The target is a tetratricopeptide repeat protein from Bacteroidota, or possibly a single domain of it. The site lies near the start of its chain, on helices and a neighboring loop that present aromatic, aliphatic and polar side chains.

Target sequence: MTKLNLNPGDDQVLNNYAYFLSLEKRDLEKAREMAEKVVKKHPKNATYLDTYAWVLFQMGSYEEAFKYMDEALKHENEPSGVMLEHYGDILFHLGKISEAVTWWKKAEGSAEASDKLTQKIKDGKYHE

Starting minibinder, 63 residues: MSKLKFTIEELIEMLELIPEVREKGYDKSELLEMSKDELERAKEQGETNPFKIFKLLLDNLKQ

A model of the two together, with the target as the first chain:
Amino acid sequence: MTKLNLNPGDDQVLNNYAYFLSLEKRDLEKAREMAEKVVKKHPKNATYLDTYAWVLFQMGSYEEAFKYMDEALKHENEPSGVMLEHYGDILFHLGKISEAVTWWKKAEGSAEASDKLTQKIKDGKYHE
Amino acid sequence: MSKLKFTIEELIEMLELIPEVREKGYDKSELLEMSKDELERAKEQGETNPFKIFKLLLDNLKQ
Repeated sequence: MTKLNLNPGDDQVLNNYAYFLSLEKRDLEKAREMAEKVVKKHPKNATYLDTYAWVLFQMGSYEEAFKYMDEALKHENEPSGVMLEHYGDILFHLGKISEAVTWWKKAEGSAEASDKLTQKIKDGKYHE
Repeated sequence: MSKLKFTIEELIEMLELIPEVREKGYDKSELLEMSKDELERAKEQGETNPFKIFKLLLDNLKQ
């Protein structure tokens, strides 16, 4: 069996491309395959786990998204505003609205958070 | 720490994966200059979200 040579820069590019596709809601199965491949190579990398969870979220796989975001948070001492907001979004779609608002509030003030964050906190609903 | 910033090289590598950009036939020198221009514009406007910057760059290149 031929071992695949992995370039760390290539994995970052694949991850960023998968995340871009998830934000655009385009080619989601391709995004899922790329993000899964990167997570399998780097199973404790919080950034890659977050991307995979978000691709799954955009595909409507909220329980799996929750699983991988939980794993991401285990490996990140200071989660980014993006991760915090994503976790809130996932919790909301799992029906855990009070928890979602709590986590959305943790992302407040972050330059990385979406421009919908304030609205999510204000009315307790997901917005995109 | 998570999705910090794209290097200029990462922007170009991502652009080269986009079918619409490949169809236009830009060479790397053109992609480099357009990427630098968009990054400078983003800095002047206070835009720090790398995916918003990438989207704007992509929209310009697809014309």

Every structure and outcome here is computed, so better and worse reflect predictions about the interface rather than measured affinities.

What happens if the binder takes two swaps, Lys3 to Asn and Met14 to Tyr? Lys3 is a loop residue with no steady contact, while Met14, in the first helix, rests against the target's Asn16. The mutant scores far below the starting design and has no reliable pose. A rigid ring may fit poorly where flexible methionine lay, though either swap could be responsible.

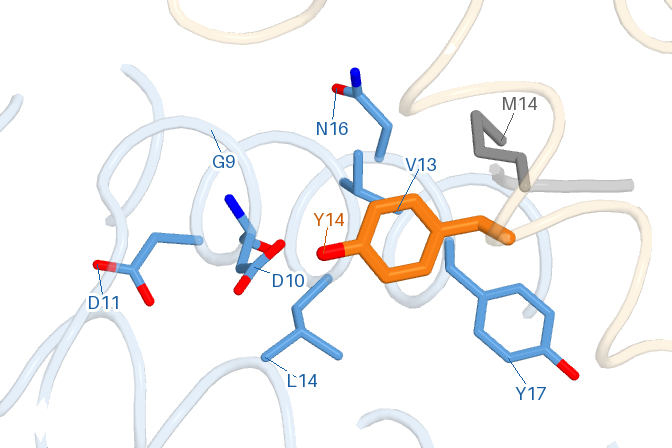
Met14 to Tyr, overlaid on the earlier pose near the target's Val13, Asn16 and Tyr17, with the old side chain gray, the new one orange and target residues blue. These views use one predicted model apiece and draw its polar contacts as dashes; only those that persist from model to model count as bonds in the text.

How about Phe51 to Leu? From the binder's fourth helix, this ring lies against the target's Asn16, Tyr19, Phe20 and Leu23. The swap is expected to reduce affinity. Leucine reaches only Tyr19 and Phe20, and although the binder's Leu4 picks up Tyr19, its Lys55 stops packing against the target's Glu24. The smaller side chain probably cannot cover the same surface.

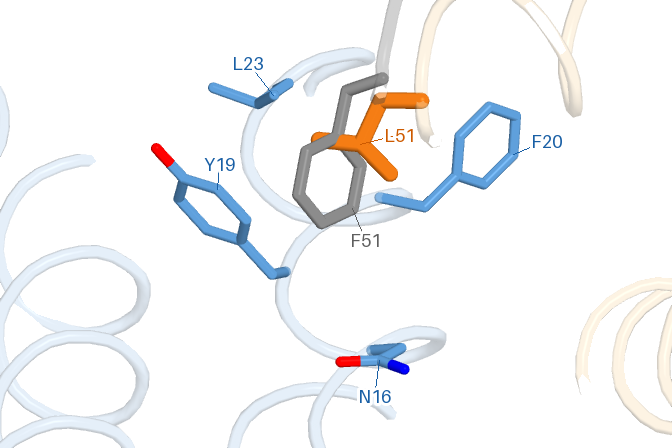
Phe51 to Leu beside the target's Asn16, Tyr19, Phe20 and Leu23.

What follows from Lys3 to Met together with Leu17 to His? Lys3 has no regular partner, and Leu17, in the first helix, leans on the target's Tyr17. This mutant ranks far lower, with no trustworthy pose. A polar ring may be a poor substitute for leucine against tyrosine, but the swaps are not tested separately.

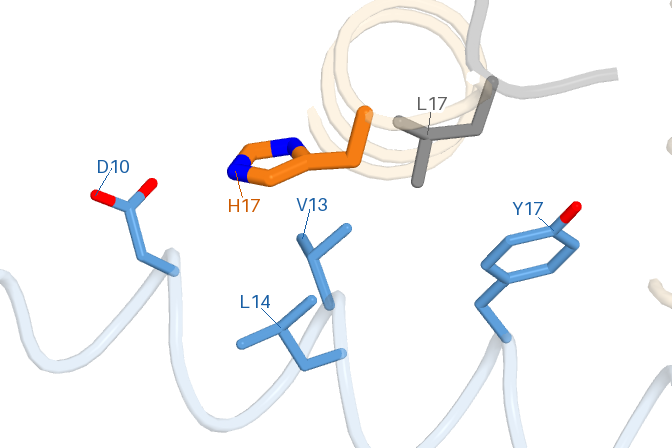
Leu17 to His near the target's Val13, Leu14 and Tyr17.

Where does Lys55 to Leu lead? This fourth-helix lysine packs against the target's Phe20 and Glu24 and forms a salt bridge with the latter. The mutant scores below the best design so far. The binder adopts a different pose, with leucine touching the target's Tyr17, Phe20, Leu21 and Glu24. The added nonpolar contact apparently does not repay the lost charge pair.

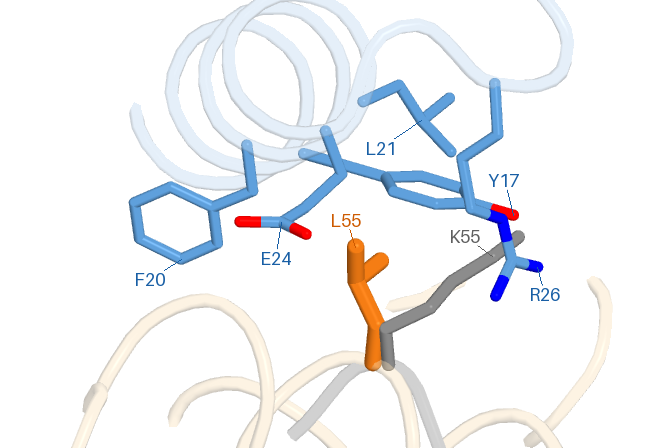
Lys55 to Leu, with the old binder overlaid on the new pose, near the target's Tyr17, Phe20, Leu21 and Glu24.

What do Phe54 to Ile and Leu58 to Glu do? Both original residues reach from the fourth helix to the target's Phe20. The pair is expected to reduce affinity sharply, and no dependable pose emerges. Removing a ring and placing a charge beside an aromatic surface could each be costly.

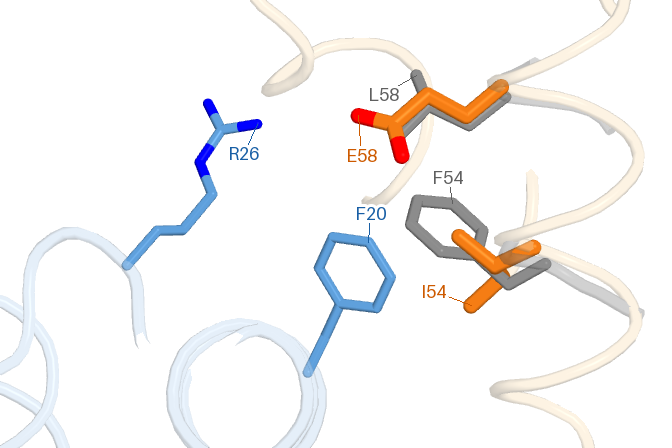
Phe54 to Ile and Leu58 to Glu, overlaid on the earlier pose near the target's Phe20 and Arg26.

And Phe6 to Trp with Met14 to Phe? The loop residue Phe6 and the helical Met14 both touch the target's Asn16. The mutant scores far below the best design so far, and its placement is uncertain. Two bulkier side chains may crowd one spot, and this is another steep drop involving a ring at position 14.

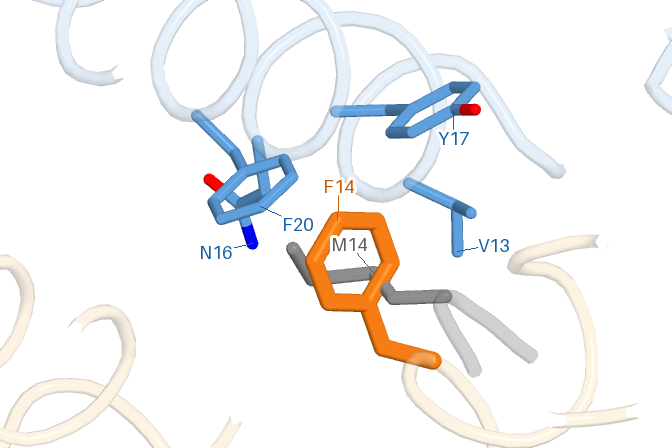
Met14 to Phe near the target's Val13, Asn16, Tyr17 and Phe20.

What comes of pairing Phe51 to Arg with Lys55 to Arg? Phe51 spans the target's patch from Asn16 to Leu23, and Lys55 meets its Phe20 and Glu24. The mutant ranks lower. In a shifted pose, Arg51 touches only Leu23, while Arg55 keeps just the salt bridge to Glu24. The binder's Met14 gains the target's Tyr17, but its Glu20 loses a salt bridge to the target's Arg26. Lost packing around Phe20 is a plausible cause.

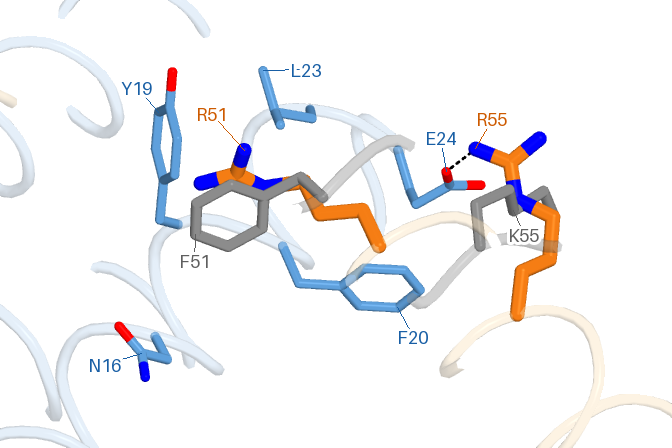
Phe51 to Arg and Lys55 to Arg beside the target's Phe20, Leu23 and Glu24.

How does Phe6 to Trp fare alone, at its loop position against the target's Asn16? It scores below the best design so far. Tryptophan keeps the packing and adds a hydrogen bond to Asn16, so the contacts do not explain the decline. The drop is milder than when Met14 to Phe accompanies it, suggesting that Phe14 adds a penalty of its own.

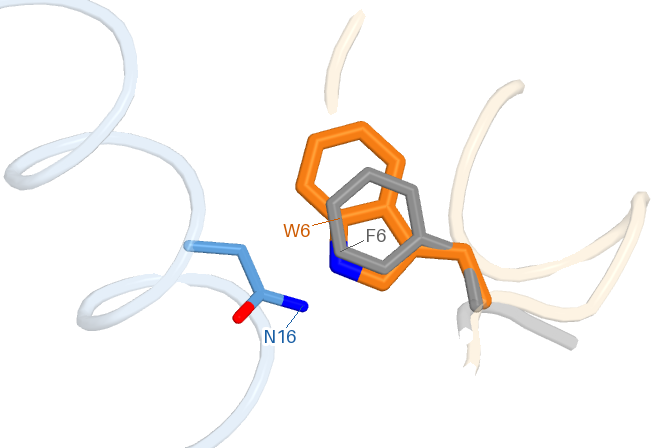
Phe6 to Trp beside the target's Asn16.

What about Lys52 to Glu, at a fourth-helix residue that only grazes the target's Asp115? This swap is expected to reduce affinity. Glutamate finds no steady partner, and the binder's Lys55 slips off the target's Phe20. Reversing the charge near an acidic residue may be unfavorable even at the edge of the interface.

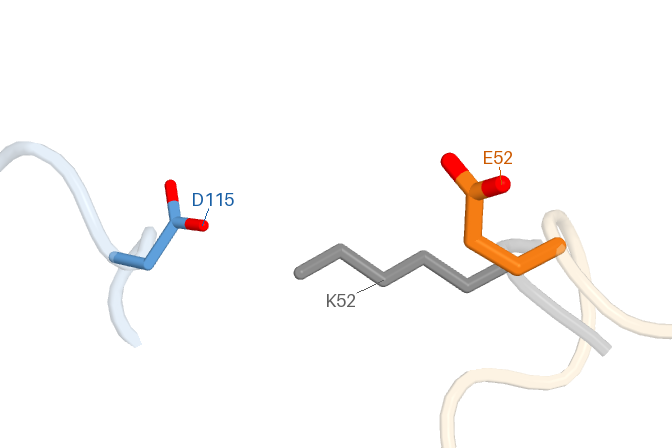
Lys52 to Glu near the target's Asp115.

What if the swap is Phe51 to His, changing the ring that covers the target's Asn16, Tyr19, Phe20 and Leu23? The mutant ranks lower. Histidine keeps Phe20 and Leu23 and hydrogen-bonds to the target's Glu24, but gives up Asn16 and Tyr19, and the binder's Leu58 leaves Phe20. As with leucine and arginine here, incomplete coverage seems the likeliest problem.

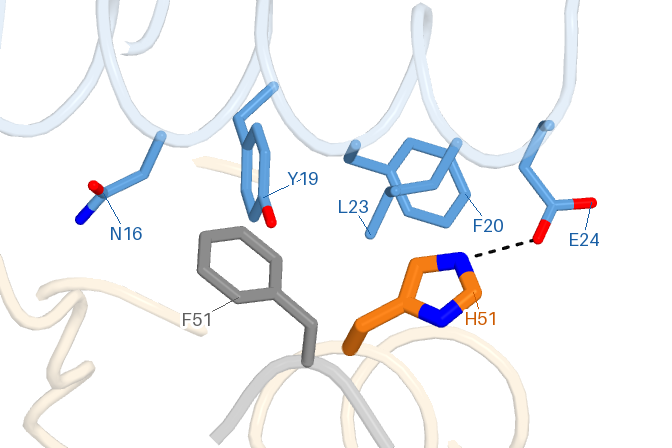
Phe51 to His among the target's Asn16, Tyr19, Phe20, Leu23 and Glu24.

What is the effect of Glu13 to Pro? This first-helix glutamate touches the target's Val13 and sits near the like-charged Asp10. The mutant scores about level with the best design so far and is not kept. Proline retains Val13 and removes the charge repulsion, but its cost to a helix may cancel any benefit.

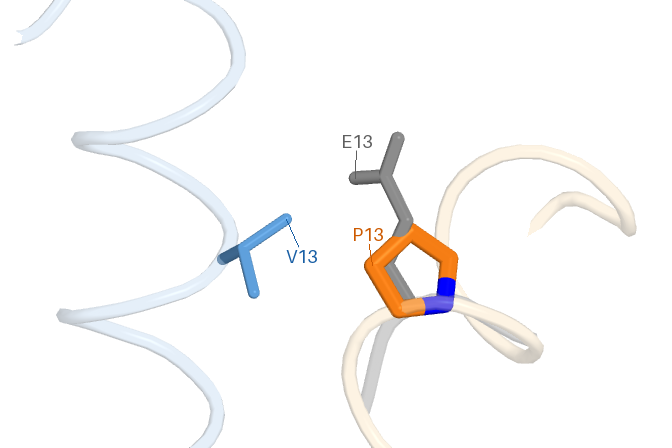
Glu13 to Pro beside the target's Val13.

And Glu10 to Phe, a helical turn earlier, where the glutamate also rests on the target's Val13? The ranking is essentially unchanged, so this swap is left behind too. The pose shifts and Phe10 meets the target's Asn16. The binder's Met14 gains the target's Tyr17 and Phe20, while its Phe6 loses Asn16 and its Lys55 loses Phe20. These changes seem to balance.

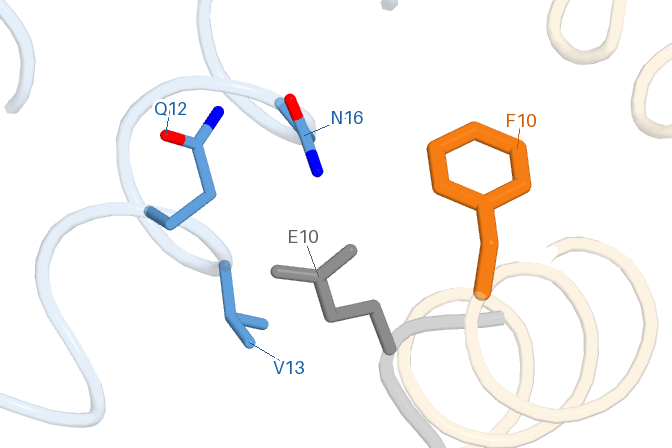
Glu10 to Phe near the target's Gln12, Val13 and Asn16.

What happens with Glu10 to Met and Glu13 to Phe, replacing both acids that touch the target's Val13? This mutant scores above the starting design and becomes the best design so far. The pose shifts, with Met10 against the target's Leu6, Gln12, Val13 and Asn16, and Phe13 against its Leu6, Asn7, Pro8 and Val13. Broader packing and less negative charge near the target's Asp10 may both help, though neither swap can take sole credit.

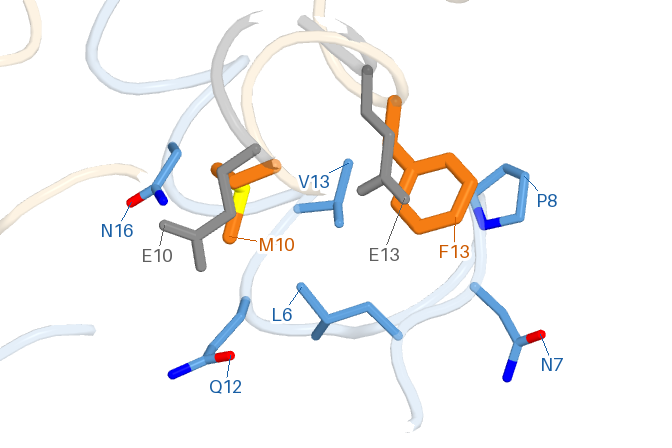
Glu10 to Met and Glu13 to Phe beside the target's Leu6, Pro8, Gln12, Val13 and Asn16.

With those swaps in place, what do Glu9 to Asp and Pro19 to Asn bring? Glu9, in the first helix, brushes the target's Lys3 to Leu6, and Pro19, in the second, lightly touches its Tyr17 and Arg26. The mutant ranks far lower and yields no convincing pose. Such faint contacts do not account for this; the swaps may instead disturb the binder's own shape.

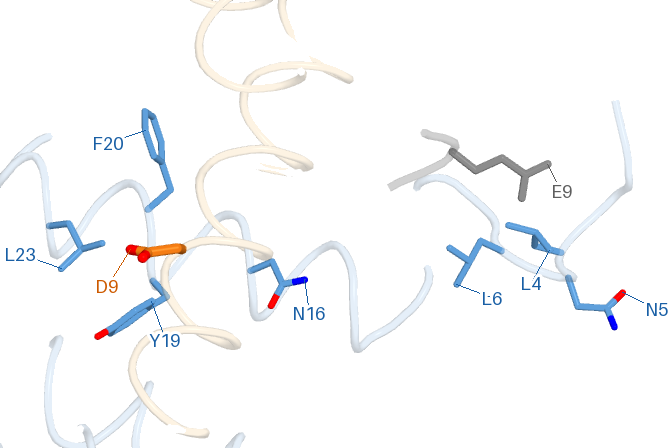
Glu9 to Asp, overlaid on the earlier pose, with target residues including Leu4, Asn5 and Leu6.

How about Leu17 to Val with Ile18 to Trp? Leu17 and the loop residue Ile18 both pack against the target's Tyr17, and Leu17 now also makes a backbone hydrogen bond to it. A large reduction in affinity is expected, and the binder cannot be placed with confidence. Valine is shorter and less suited to helices, and tryptophan much bulkier, so either might spoil the fit.

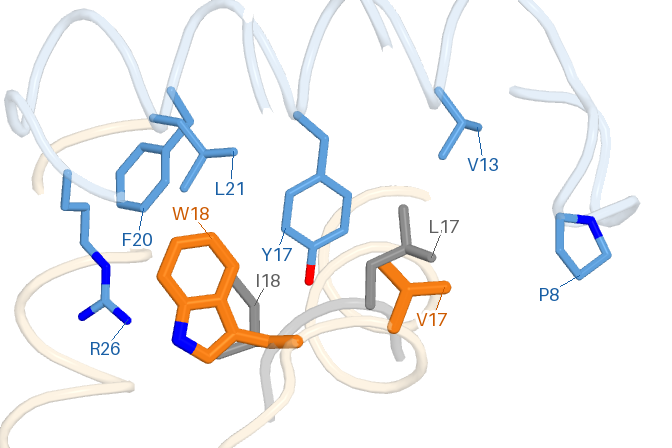
Leu17 to Val and Ile18 to Trp near the target's Val13, Tyr17, Phe20 and Leu21.

Where do Met1 to Gly and Phe13 to Lys take the design? In the current pose, the binder's terminal Met1 touches the target's Tyr19 and Thr47, and Phe13 covers its Leu6, Asn7, Pro8 and Val13. The mutant ranks higher, and both swaps are carried forward. Gly1 only skims the target's Glu112, Lys13 keeps just Val13, and the binder's Leu17 loses its backbone hydrogen bond, so the contacts do not explain the gain. Lysine may suit the acidic surroundings of the target's Asp10, but no salt bridge appears, and glycine could also contribute.

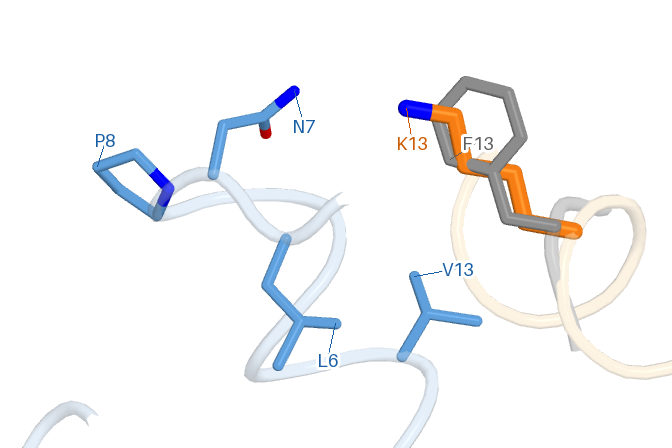
Phe13 to Lys near the target's Leu6, Asn7, Pro8 and Val13.

What about Ile18 to His, in the loop against the target's Tyr17? This swap is expected to enhance affinity, and it is kept. Histidine preserves the packing and adds a hydrogen bond to Tyr17. The binder's Phe54 now reaches that tyrosine too, and its Lys62 no longer sits near the like-charged Arg26 of the target. A compact polar ring probably suits a partner offering both an aromatic face and a hydroxyl.

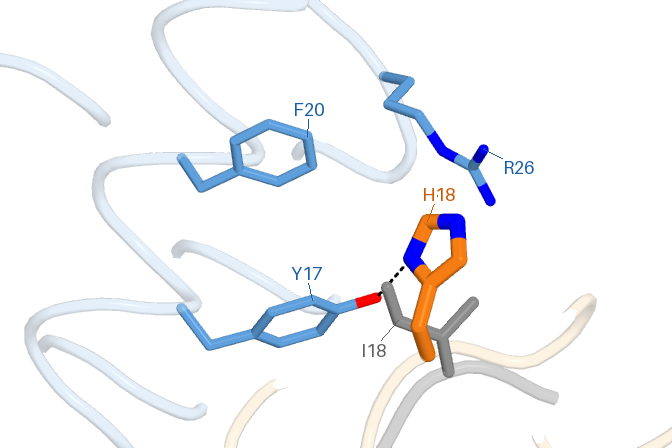
Ile18 to His near the target's Tyr17, Phe20 and Arg26.

What does Ser2 to Lys do, at a loop position with no steady contact? The mutant scores about the same as the best design so far and is not adopted. The lysine merely grazes the target's Glu112, probably too loosely to matter.

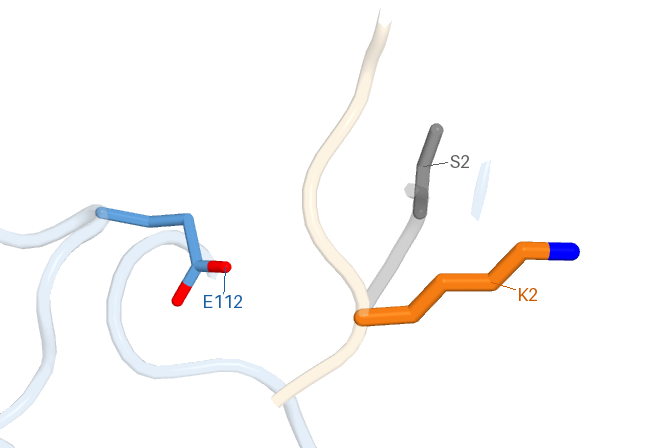
Ser2 to Lys, with the old binder overlaid on the new pose, near the target's Glu112.

The best design overall therefore carries Met1 to Gly, Glu10 to Met, Glu13 to Lys and Ile18 to His. It ranks far higher than the start, and its interface is predicted with confidence.

Final sequence: GSKLKFTIEMLIKMLELHPEVREKGYDKSELLEMSKDELERAKEQGETNPFKIFKLLLDNLKQ

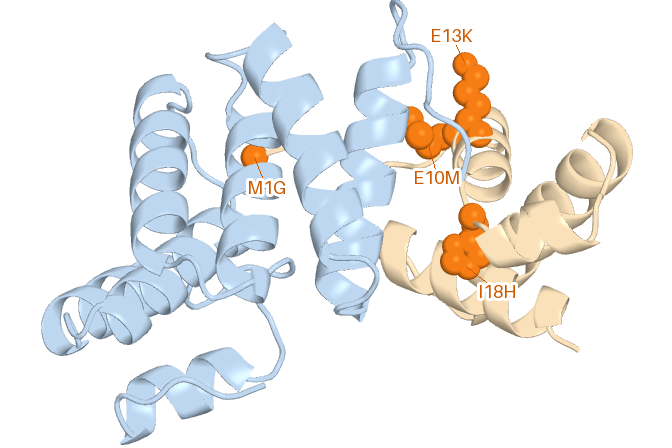
The final complex, with the target pale blue, the binder pale orange and the side chains that differ from the start as orange spheres.

So what does this target want from a binder? The predictions favor nonpolar cover around the target's Phe20, supplied by the binder's Phe51, Phe54 and Leu58, with phenylalanine preferred over every alternative tried at 51. They favor Phe6 and flexible methionines at 10 and 14 against the target's Asn16, and Leu17 with a hydrogen-bonding His18 against its Tyr17. Lys13 lies on the target's Val13, while the binder's Lys55 and Glu20 form salt bridges with the target's Glu24 and Arg26, respectively.

The same predictions argue against leucine at binder position 55, an acid at 52 and tryptophan at 6. On less direct evidence from paired swaps, they also discourage rings at 14, a charge at 58, replacing Leu17, and keeping acids at both 10 and 13.